Biochemist: The target is an AraC family ligand binding domain-containing protein from Pseudomonadota, possibly a single domain of it: MRAQSIPARHAFPEHAHDWHQVVYAISGALTVTVAGGSFVISPEQAAWLPTGLRHRVGSLLGAEFRSLWISEGAGGDVPFAHPTVFRVSALLKALIVEAAEIDGTEDVDGYTGRVTHLIIDQLRRAEAIEVAPFVRTGIRSF

The starting minibinder is: MFRVLRGEIEVELSDGVIVTARAVMILDLDTGYAIIYLPVEGYEYYTPEVVARLQARAEEYFRRRRETLLEAARR

A model of the two together, with the target as the first chain:
């Protein structure tokens, strides 16, 4: 899996997904803008963005990040009902890296399933954190 | 049962340049649960608009394949 990068003072256009999204900062700081404010995400932190939420991702000083989209799964097991910043554990980080590198199309020995279940478990166990004060970018929230 | 799907996600710029990203979906055929990873490379061609389009195309690409695989699994 390759990291995405955002040049300094640059932001993606606003959009919404039919998927939950996790945006995880590898280096630099990310700004996620939603209605009514912004979150700042530092390295080793991630933002949970529920389905249907209009948002923008940007960075004042540049950043590298990973983006995961997670379906509304059977059972409705989401870690957070609203936009939330959480700490990425060393285990979750390692699982995300491993999942992106799994070879093959079939889960013959159950390995892919075990990695995936642990990612979900780690998200459910994620510890919400208080984020830095709202950061205004050159792009205003709507 | 889980499946791993890989796809090359493309957008065409106004000058005809093709921008690609390799993306991965992990799908549980039993529940329909899925995780999509979208790495982006080649920063010299990637504006925020291009990245957003890559994300949208990846969502569409995997949504269709997810639907197809889940339908096949129900038989």
């Amino acid at each position: 899996m390759r990291a995405q990068s955002i040049p300094a003072r640059h932001a993606f256009p606003e959009h919404a997904h039919d998927w939950h999204q996790v945006v995880y900062a590898i280096s630099g700081a990310l700004t996620v803008t939603v209605a009514g404010g912004s979150f700042v995400i530092s390295p080793e932190q991630a933002a949970w963005l529920p389905t249907g939420l209009r948002h923008r991702v940007g960075s004042l000083l540049g950043a590298e990040f990973r983006s995961l989209w997670i379906s509304e799964g059977a059972g409705g097991d989401v870690p957070f009902a609203h936009p939330t910043v959480f700490r990425v554990s060393a285990l979750l980080k390692a699982l995300i890296v491993e999942a992106a590198e799994i070879d093959g199309t079939e889960d013959v020995d159950g390995y892919t399933g075990r990695v995936t279940h642990l990612i979900i478990d780690q998200l459910r166990r994620a510890e919400a954190i208080e984020v830095a004060p709202f950061v205004r970018t050159g792009i205003r929230s709507f | 049962m889980f499946r791993v799907l890989r796809g090359e996600i493309e957008v065409e710029l106004s000058d005809g340049v093709i921008v690609t990203a390799r993306a991965v979906m992990i799908l549980d055929l039993d529940t329909g649960y899925a995780i999509i990873y979208l790495p982006v490379e080649g920063y010299e061609y990637y504006t925020p608009e291009v990245v957003a389009r890559l994300q949208a195309r990846a969502e569409e690409y995997f949504r269709r394949r997810r639907e197809t695989l889940l339908e096949a699994a129900r038989r």

Structural biologist: None of these binders has been made or tested; the structures and binding effects are all predictions.

Biochemist: The first candidate mutates the binder from V to K at position 24, in strand 2, and V to F at 40 and Y to F at 43, both in a loop. The starting design has no reliable pose to show their contacts. Is the interaction likely to be reinforced?

Structural biologist: Yes, likely reinforced, so all three carry forward. K24 hydrogen-bonds to the backbone of target A99, A100 and I102, F40 rests on target Q4, and F43 finds no stable partner. Lysine's amine plausibly suits the carbonyls at that helix end, though the credit is shared.

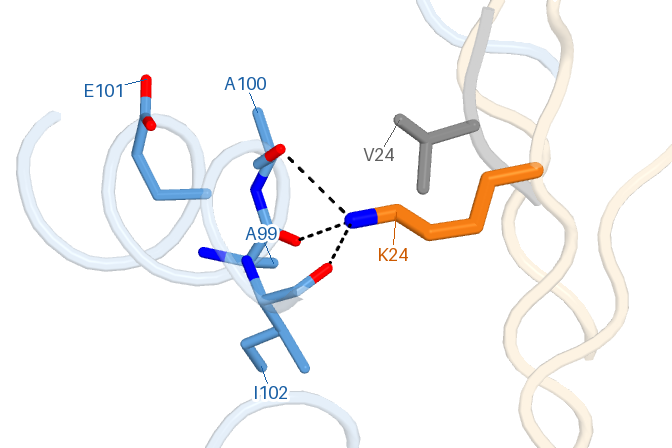
V to K at position 24 beside target A99 to I102, with the old side chain gray, the new one orange and target residues blue. The close-ups each come from a single predicted structure, whose polar contacts are dashed; the text follows the consensus of the predictions, so the two can differ.

Biochemist: Next come Y to N at 33 and I to L at 36, in strand 3. Y33 touches target E72, G73, D77, I120 and R124; I36 lies against target W19 and W69. True or false: this would outperform the best design so far.

Structural biologist: True, it is predicted to, and both stay. N33 contacts target G73 and A74, hydrogen-bonding to the A74 backbone. L36 keeps both tryptophans and the backbone pairing with W69. A compact polar residue may fit 33 better, but neither mutation appears alone.

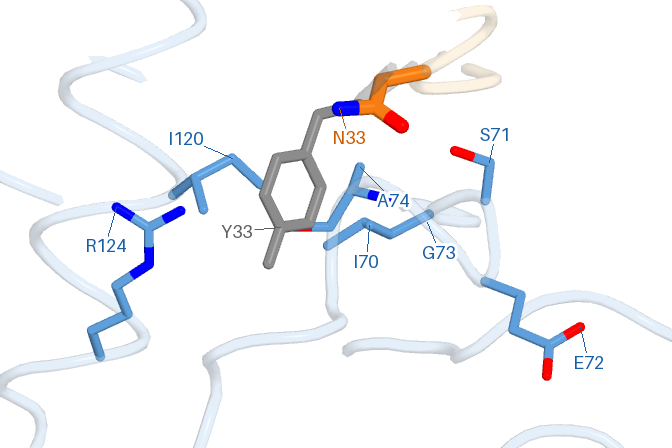
Y to N at position 33, with target I70 to A74, I120 and R124.

Biochemist: Take I to E at 26, where strand 2 touches target T112, and T to D at 31, a loop position without a regular partner. True or false: these would cost binding.

Structural biologist: True, predicted binding falls sharply, and both are dropped. No dependable pose remains. Putting a charge at a hydrophobic contact could explain it, though D31 may contribute.

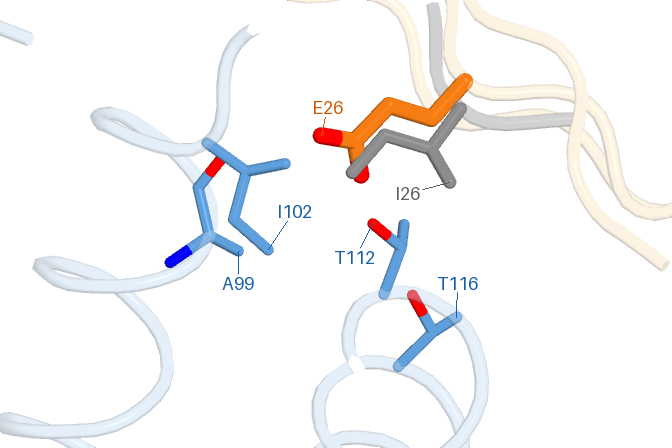
I to E at position 26, overlaid on the earlier pose, near target A99, I102, T112 and T116.

Biochemist: In strand 3, what about Y to M at 37 and P to N at 39? Y37 sits against target M1, L68, A99 and A100, while P39 has no lasting contact. Is the interaction likely to be strengthened?

Structural biologist: Yes, likely strengthened, and both are kept. M37 holds the same partners, while N39 touches target M1 and hydrogen-bonds to the backbone of target R2 and A3. Binder F40 gains a backbone hydrogen bond to target Q4 and contact with F12, and binder I26 reaches target A99. Replacing proline perhaps frees the strand to engage the target's N-terminus.

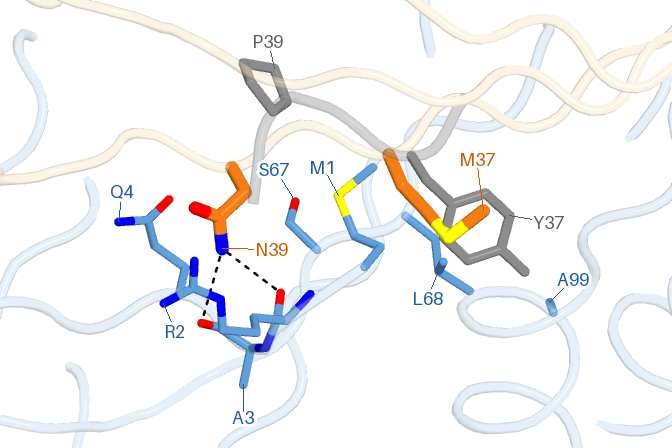
Y to M at position 37 and P to N at 39, with target M1 to Q4, L68 and A99.

Biochemist: Now F to L at 2, A to Q at 34 and F to Y at 43. F2, in strand 1, contacts target D107, G113, T116 and H117. A34, in strand 3, touches target W19 and pairs with the S71 backbone. F43 now covers target I6, P7, H10 and F12. True or false: this would beat the best design so far.

Structural biologist: False, it is predicted to do far worse and is discarded. The pose becomes uncertain. Lost aromatic packing at 2, crowding at 34 or the added hydroxyl at 43 could each be responsible.

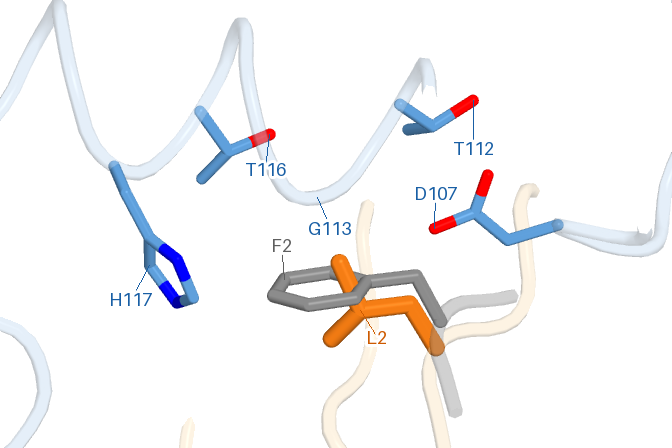
F to L at position 2, with target D107, T112, G113, T116 and H117.

Biochemist: Consider R to M at 6, in strand 1. R6 touches target D103 and hydrogen-bonds to the backbone of I102 and D103. True or false: binding would suffer.

Structural biologist: True, computed binding weakens, so R6 stays. M6 still touches target D103, but the hydrogen bonds disappear. This acidic loop probably favors a positively charged donor.

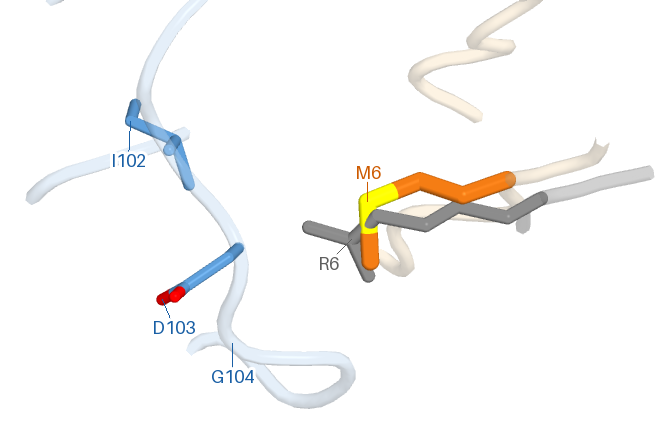
R to M at position 6, with target I102, D103 and G104.

Biochemist: Then K to M at 24 and N to W at 39. K24 bonds to the backbone of target A99, A100 and I102, and N39 to that of target R2 and A3. Is the interaction likely to be reinforced?

Structural biologist: No, likely badly undermined; neither is kept. The binder shifts, M24 merely rests on target A99 and A100, and W39 only grazes A100. Greater hydrophobicity apparently cannot replace the lost hydrogen bonds.

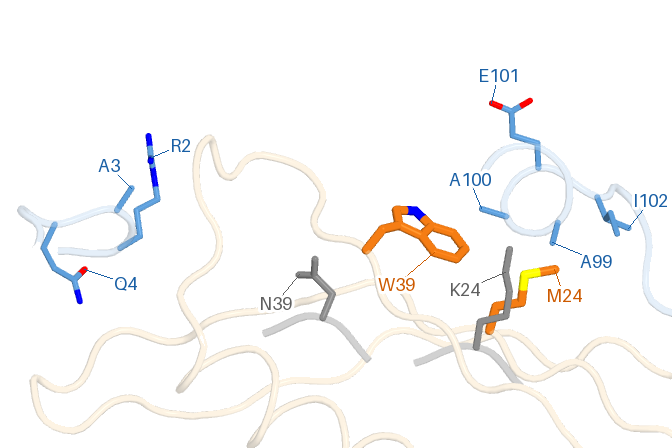
K to M at position 24 and N to W at 39, with target R2 to Q4 and A99 to I102.

Biochemist: Next is E to S at 44, a loop position touching target P7. True or false: this would outperform the best design so far.

Structural biologist: False, the two are predicted to roughly tie, and E44 remains. S44 has no persistent contact, which suggests that touching target P7 from here adds little.

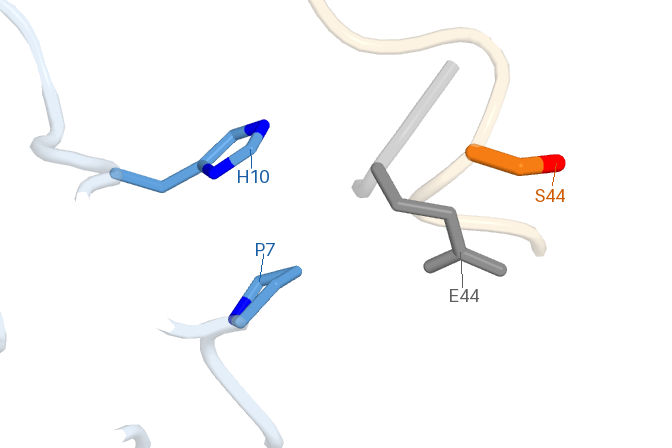
E to S at position 44, with target P7 and H10.

Biochemist: How about N to D at 33 and N to E at 39? N33 bonds to the backbone of target A74, and N39 to that of target R2 and A3. True or false: these would cost binding.

Structural biologist: True, the predicted loss is large, so both asparagines stay. D33 still hydrogen-bonds to the target backbone, at A74 and G75. E39 retains only contact with target M1, and binder F40 loses its bond to target Q4. Position 39 looks the likelier culprit, since a carboxylate cannot donate hydrogen bonds as an amide does.

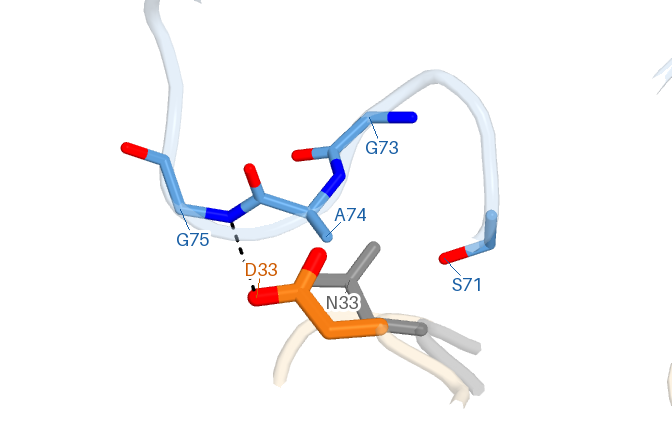
N to D at position 33, with target S71, G73, A74 and G75.

Biochemist: Take F to H at 2 and A to N at 34. F2 spans target D107, G113, T116 and H117, and A34 meets target W19 and S71. Is the interaction likely to be strengthened?

Structural biologist: No, likely much weakened, and both are dropped. The pose moves. H2 pairs with the backbone of target D107 but loses T116 and H117; N34 keeps target S71 but loses W19. Both sites may prefer nonpolar side chains.

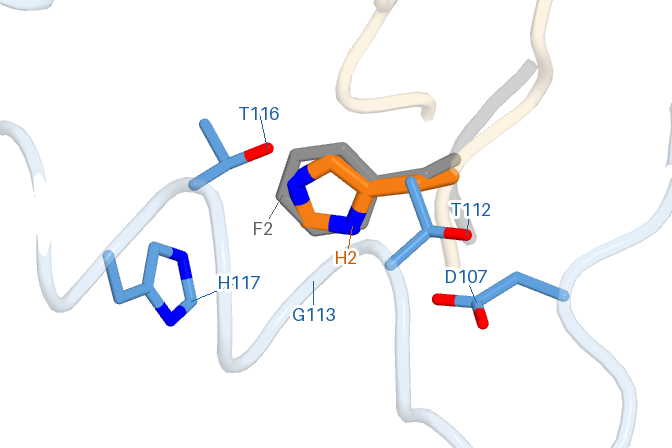
F to H at position 2, with target D107, T112, G113, T116 and H117.

Biochemist: Now F to L at 2, again at the patch around target T116, comes with I to D at 35, where strand 3 contacts target L68 and T116. True or false: this would surpass the best design so far.

Structural biologist: False, it is expected to fall far short and is set aside. No convincing pose emerges. Burying aspartate beside target L68 would probably be costly, although L2 may share the blame.

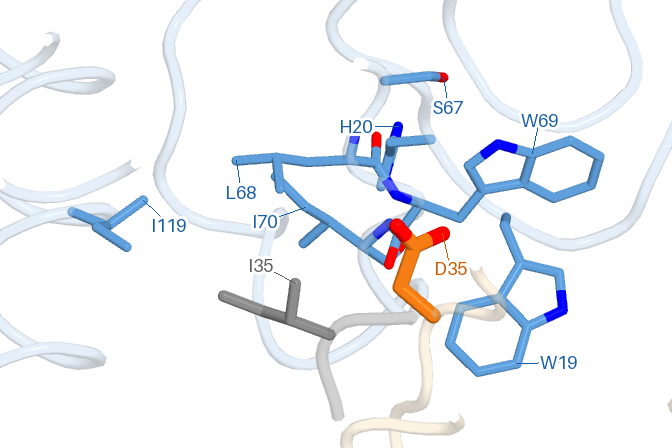
I to D at position 35, overlaid on the earlier pose, near target W19, S67 to I70 and I119.

Biochemist: What about A to Y at 34 alone? The alanine sits against target W19 and pairs with S71. True or false: it would cost binding.

Structural biologist: True, predicted binding drops steeply, so A34 stays. Y34 keeps its backbone bonds to target S71 and leans on it, but leaves W19, and the binder is displaced. This isolated mutation suggests there is little room here.

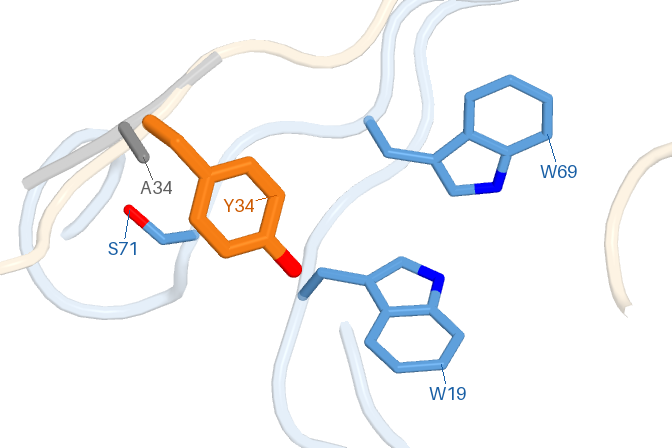
A to Y at position 34, with target W19, W69 and S71.

Biochemist: Next are K to W at 24, L to N at 36 and F to Y at 40. K24 bonds to the target backbone around A100, L36 lies on target W19 and W69, and F40 on target Q4 and F12. Is the interaction likely to be reinforced?

Structural biologist: No, likely undermined, and none carries forward. W24 touches target M1 and A100 without lysine's hydrogen bonds. N36 keeps its backbone pairing but no longer packs against target W69. Y40 behaves like F40, so I suspect the other two.

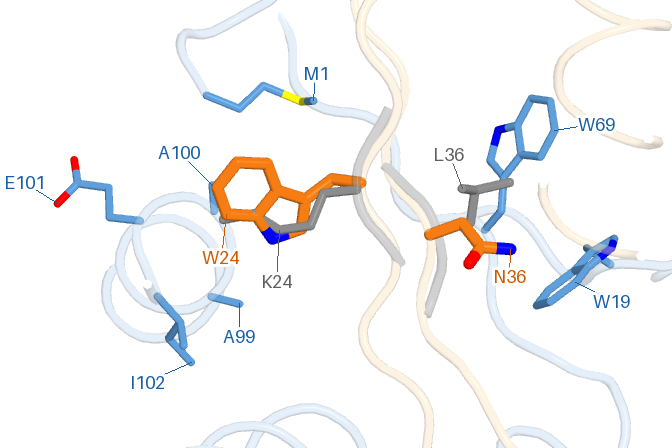
K to W at position 24 and L to N at 36, with target M1, W19, W69 and A99 to I102.

Biochemist: Consider A to I at 34, F to N at 43 and, in the helix, Q to D at 55. A34 meets target W19 and S71, F43 covers target I6, P7, H10 and F12, and Q55 touches target F12. True or false: this would outperform the best design so far.

Structural biologist: False, it is predicted to underperform badly and is discarded. I34 retains alanine's partners, D55 touches target W69, and N43 loses its hold altogether. Removing that aromatic ring is a plausible cause, though bulk at 34 or charge at 55 may matter too.

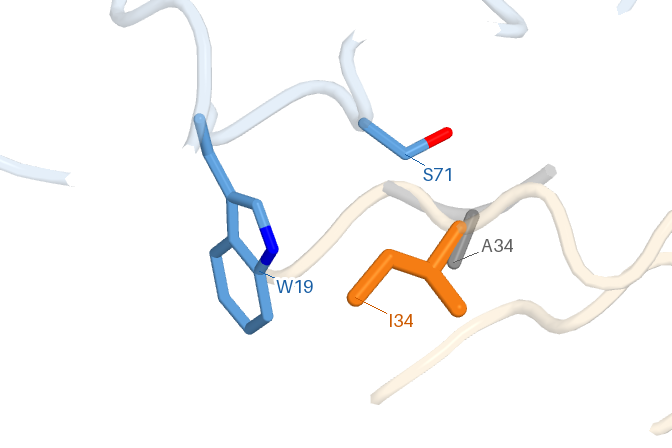
A to I at position 34, with target W19 and S71.

Biochemist: Then R to V at 6, I to K at 35 and Q to R at 55. R6 engages target I102 and D103, I35 target L68 and T116, and Q55 target F12. True or false: binding would suffer.

Structural biologist: True, computed binding is far weaker, and all are dropped. The binder cannot be placed reliably. Valine lacks arginine's donors, and lysine, like aspartate earlier, brings charge to an apparently hydrophobic site at 35; their effects cannot be separated.

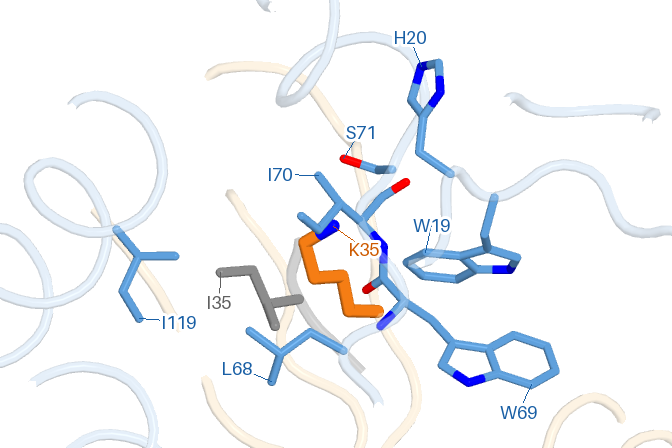
I to K at position 35, overlaid on the earlier pose, near target W19, L68 to S71 and I119.

Biochemist: Take R to D at 3, where strand 1 touches target E106, and E to S at 59, where the helix touches target W69. Is the interaction likely to be strengthened?

Structural biologist: No, likely weakened, so neither stays. The pose changes: S59 still reaches target W69, D3 only brushes target T105, and binder V4 loses its backbone pairing with T105. The acidic target loop may repel aspartate.

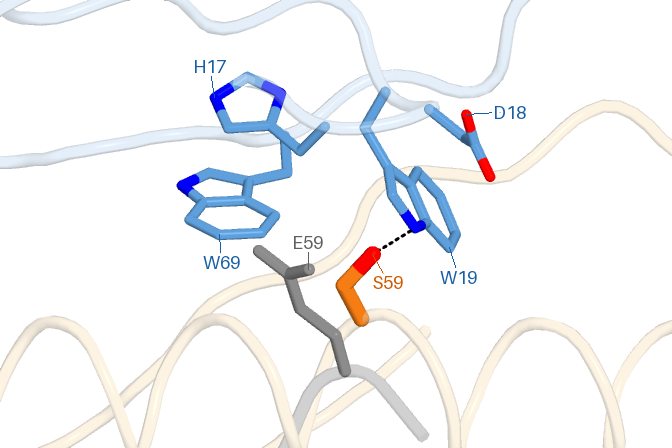
E to S at position 59, with target H17, D18, W19 and W69.

Biochemist: Now R to L at 57, a helix position with no consistent target contact. True or false: this would beat the best design so far.

Structural biologist: True, it is predicted to, and it is kept. L57 has no consistent contact either. Binder E44 gains target H10, while binder F40 stops packing against target Q4. The contacts don't explain the gain.

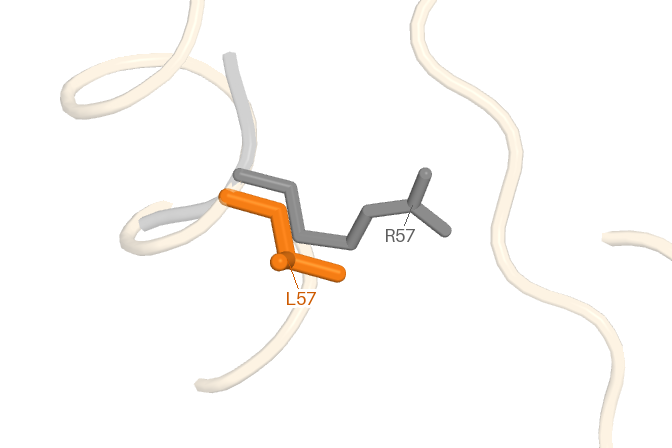
R to L at position 57, with no target residue near enough to draw.

Biochemist: Which design comes out best overall?

Structural biologist: That last candidate, which carries K24, N33, L36, M37, N39, F40, F43 and L57. It has a confidently modelled interface and is predicted to bind far better than the start: MFRVLRGEIEVELSDGVIVTARAKMILDLDTGNAILMLNFEGFEYYTPEVVARLQALAEEYFRRRRETLLEAARR

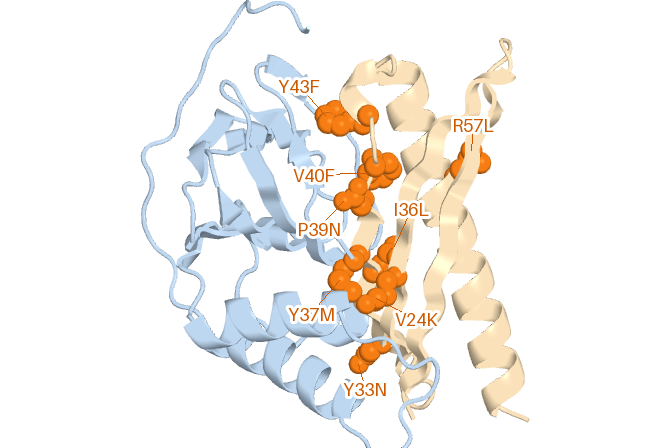
The final complex, with the target pale blue, the binder pale orange and side chains that differ from the start as orange spheres.

Biochemist: So what does this target want from a binder?

Structural biologist: The predictions favor backbone pairing along two binder strands: positions 2 and 4 with target D107 and T105, and 34 and 36 with target S71 and W69. Around those, they favor hydrophobic side chains: F2 against target T116 and H117, I26 on target A99, I35 and M37 by target L68, L36 on target W19 and W69, and F40 and F43 near target F12. Position 34 does best small, as alanine.

They also favor polar groups that reach the target's backbone: K24 at A99, A100 and I102, N33 at A74, N39 at R2 and A3, and R6 at I102, with a salt bridge to D103. Position 44 tolerates serine.

They argue against bulk at 34 and losing arginine at 6. Less certainly, since these mutations come in groups, they disfavor charge at 26 or 35, acids at 3 or 39, hydrophobic replacements at 24 or 39, and giving up phenylalanine at 2 or 43.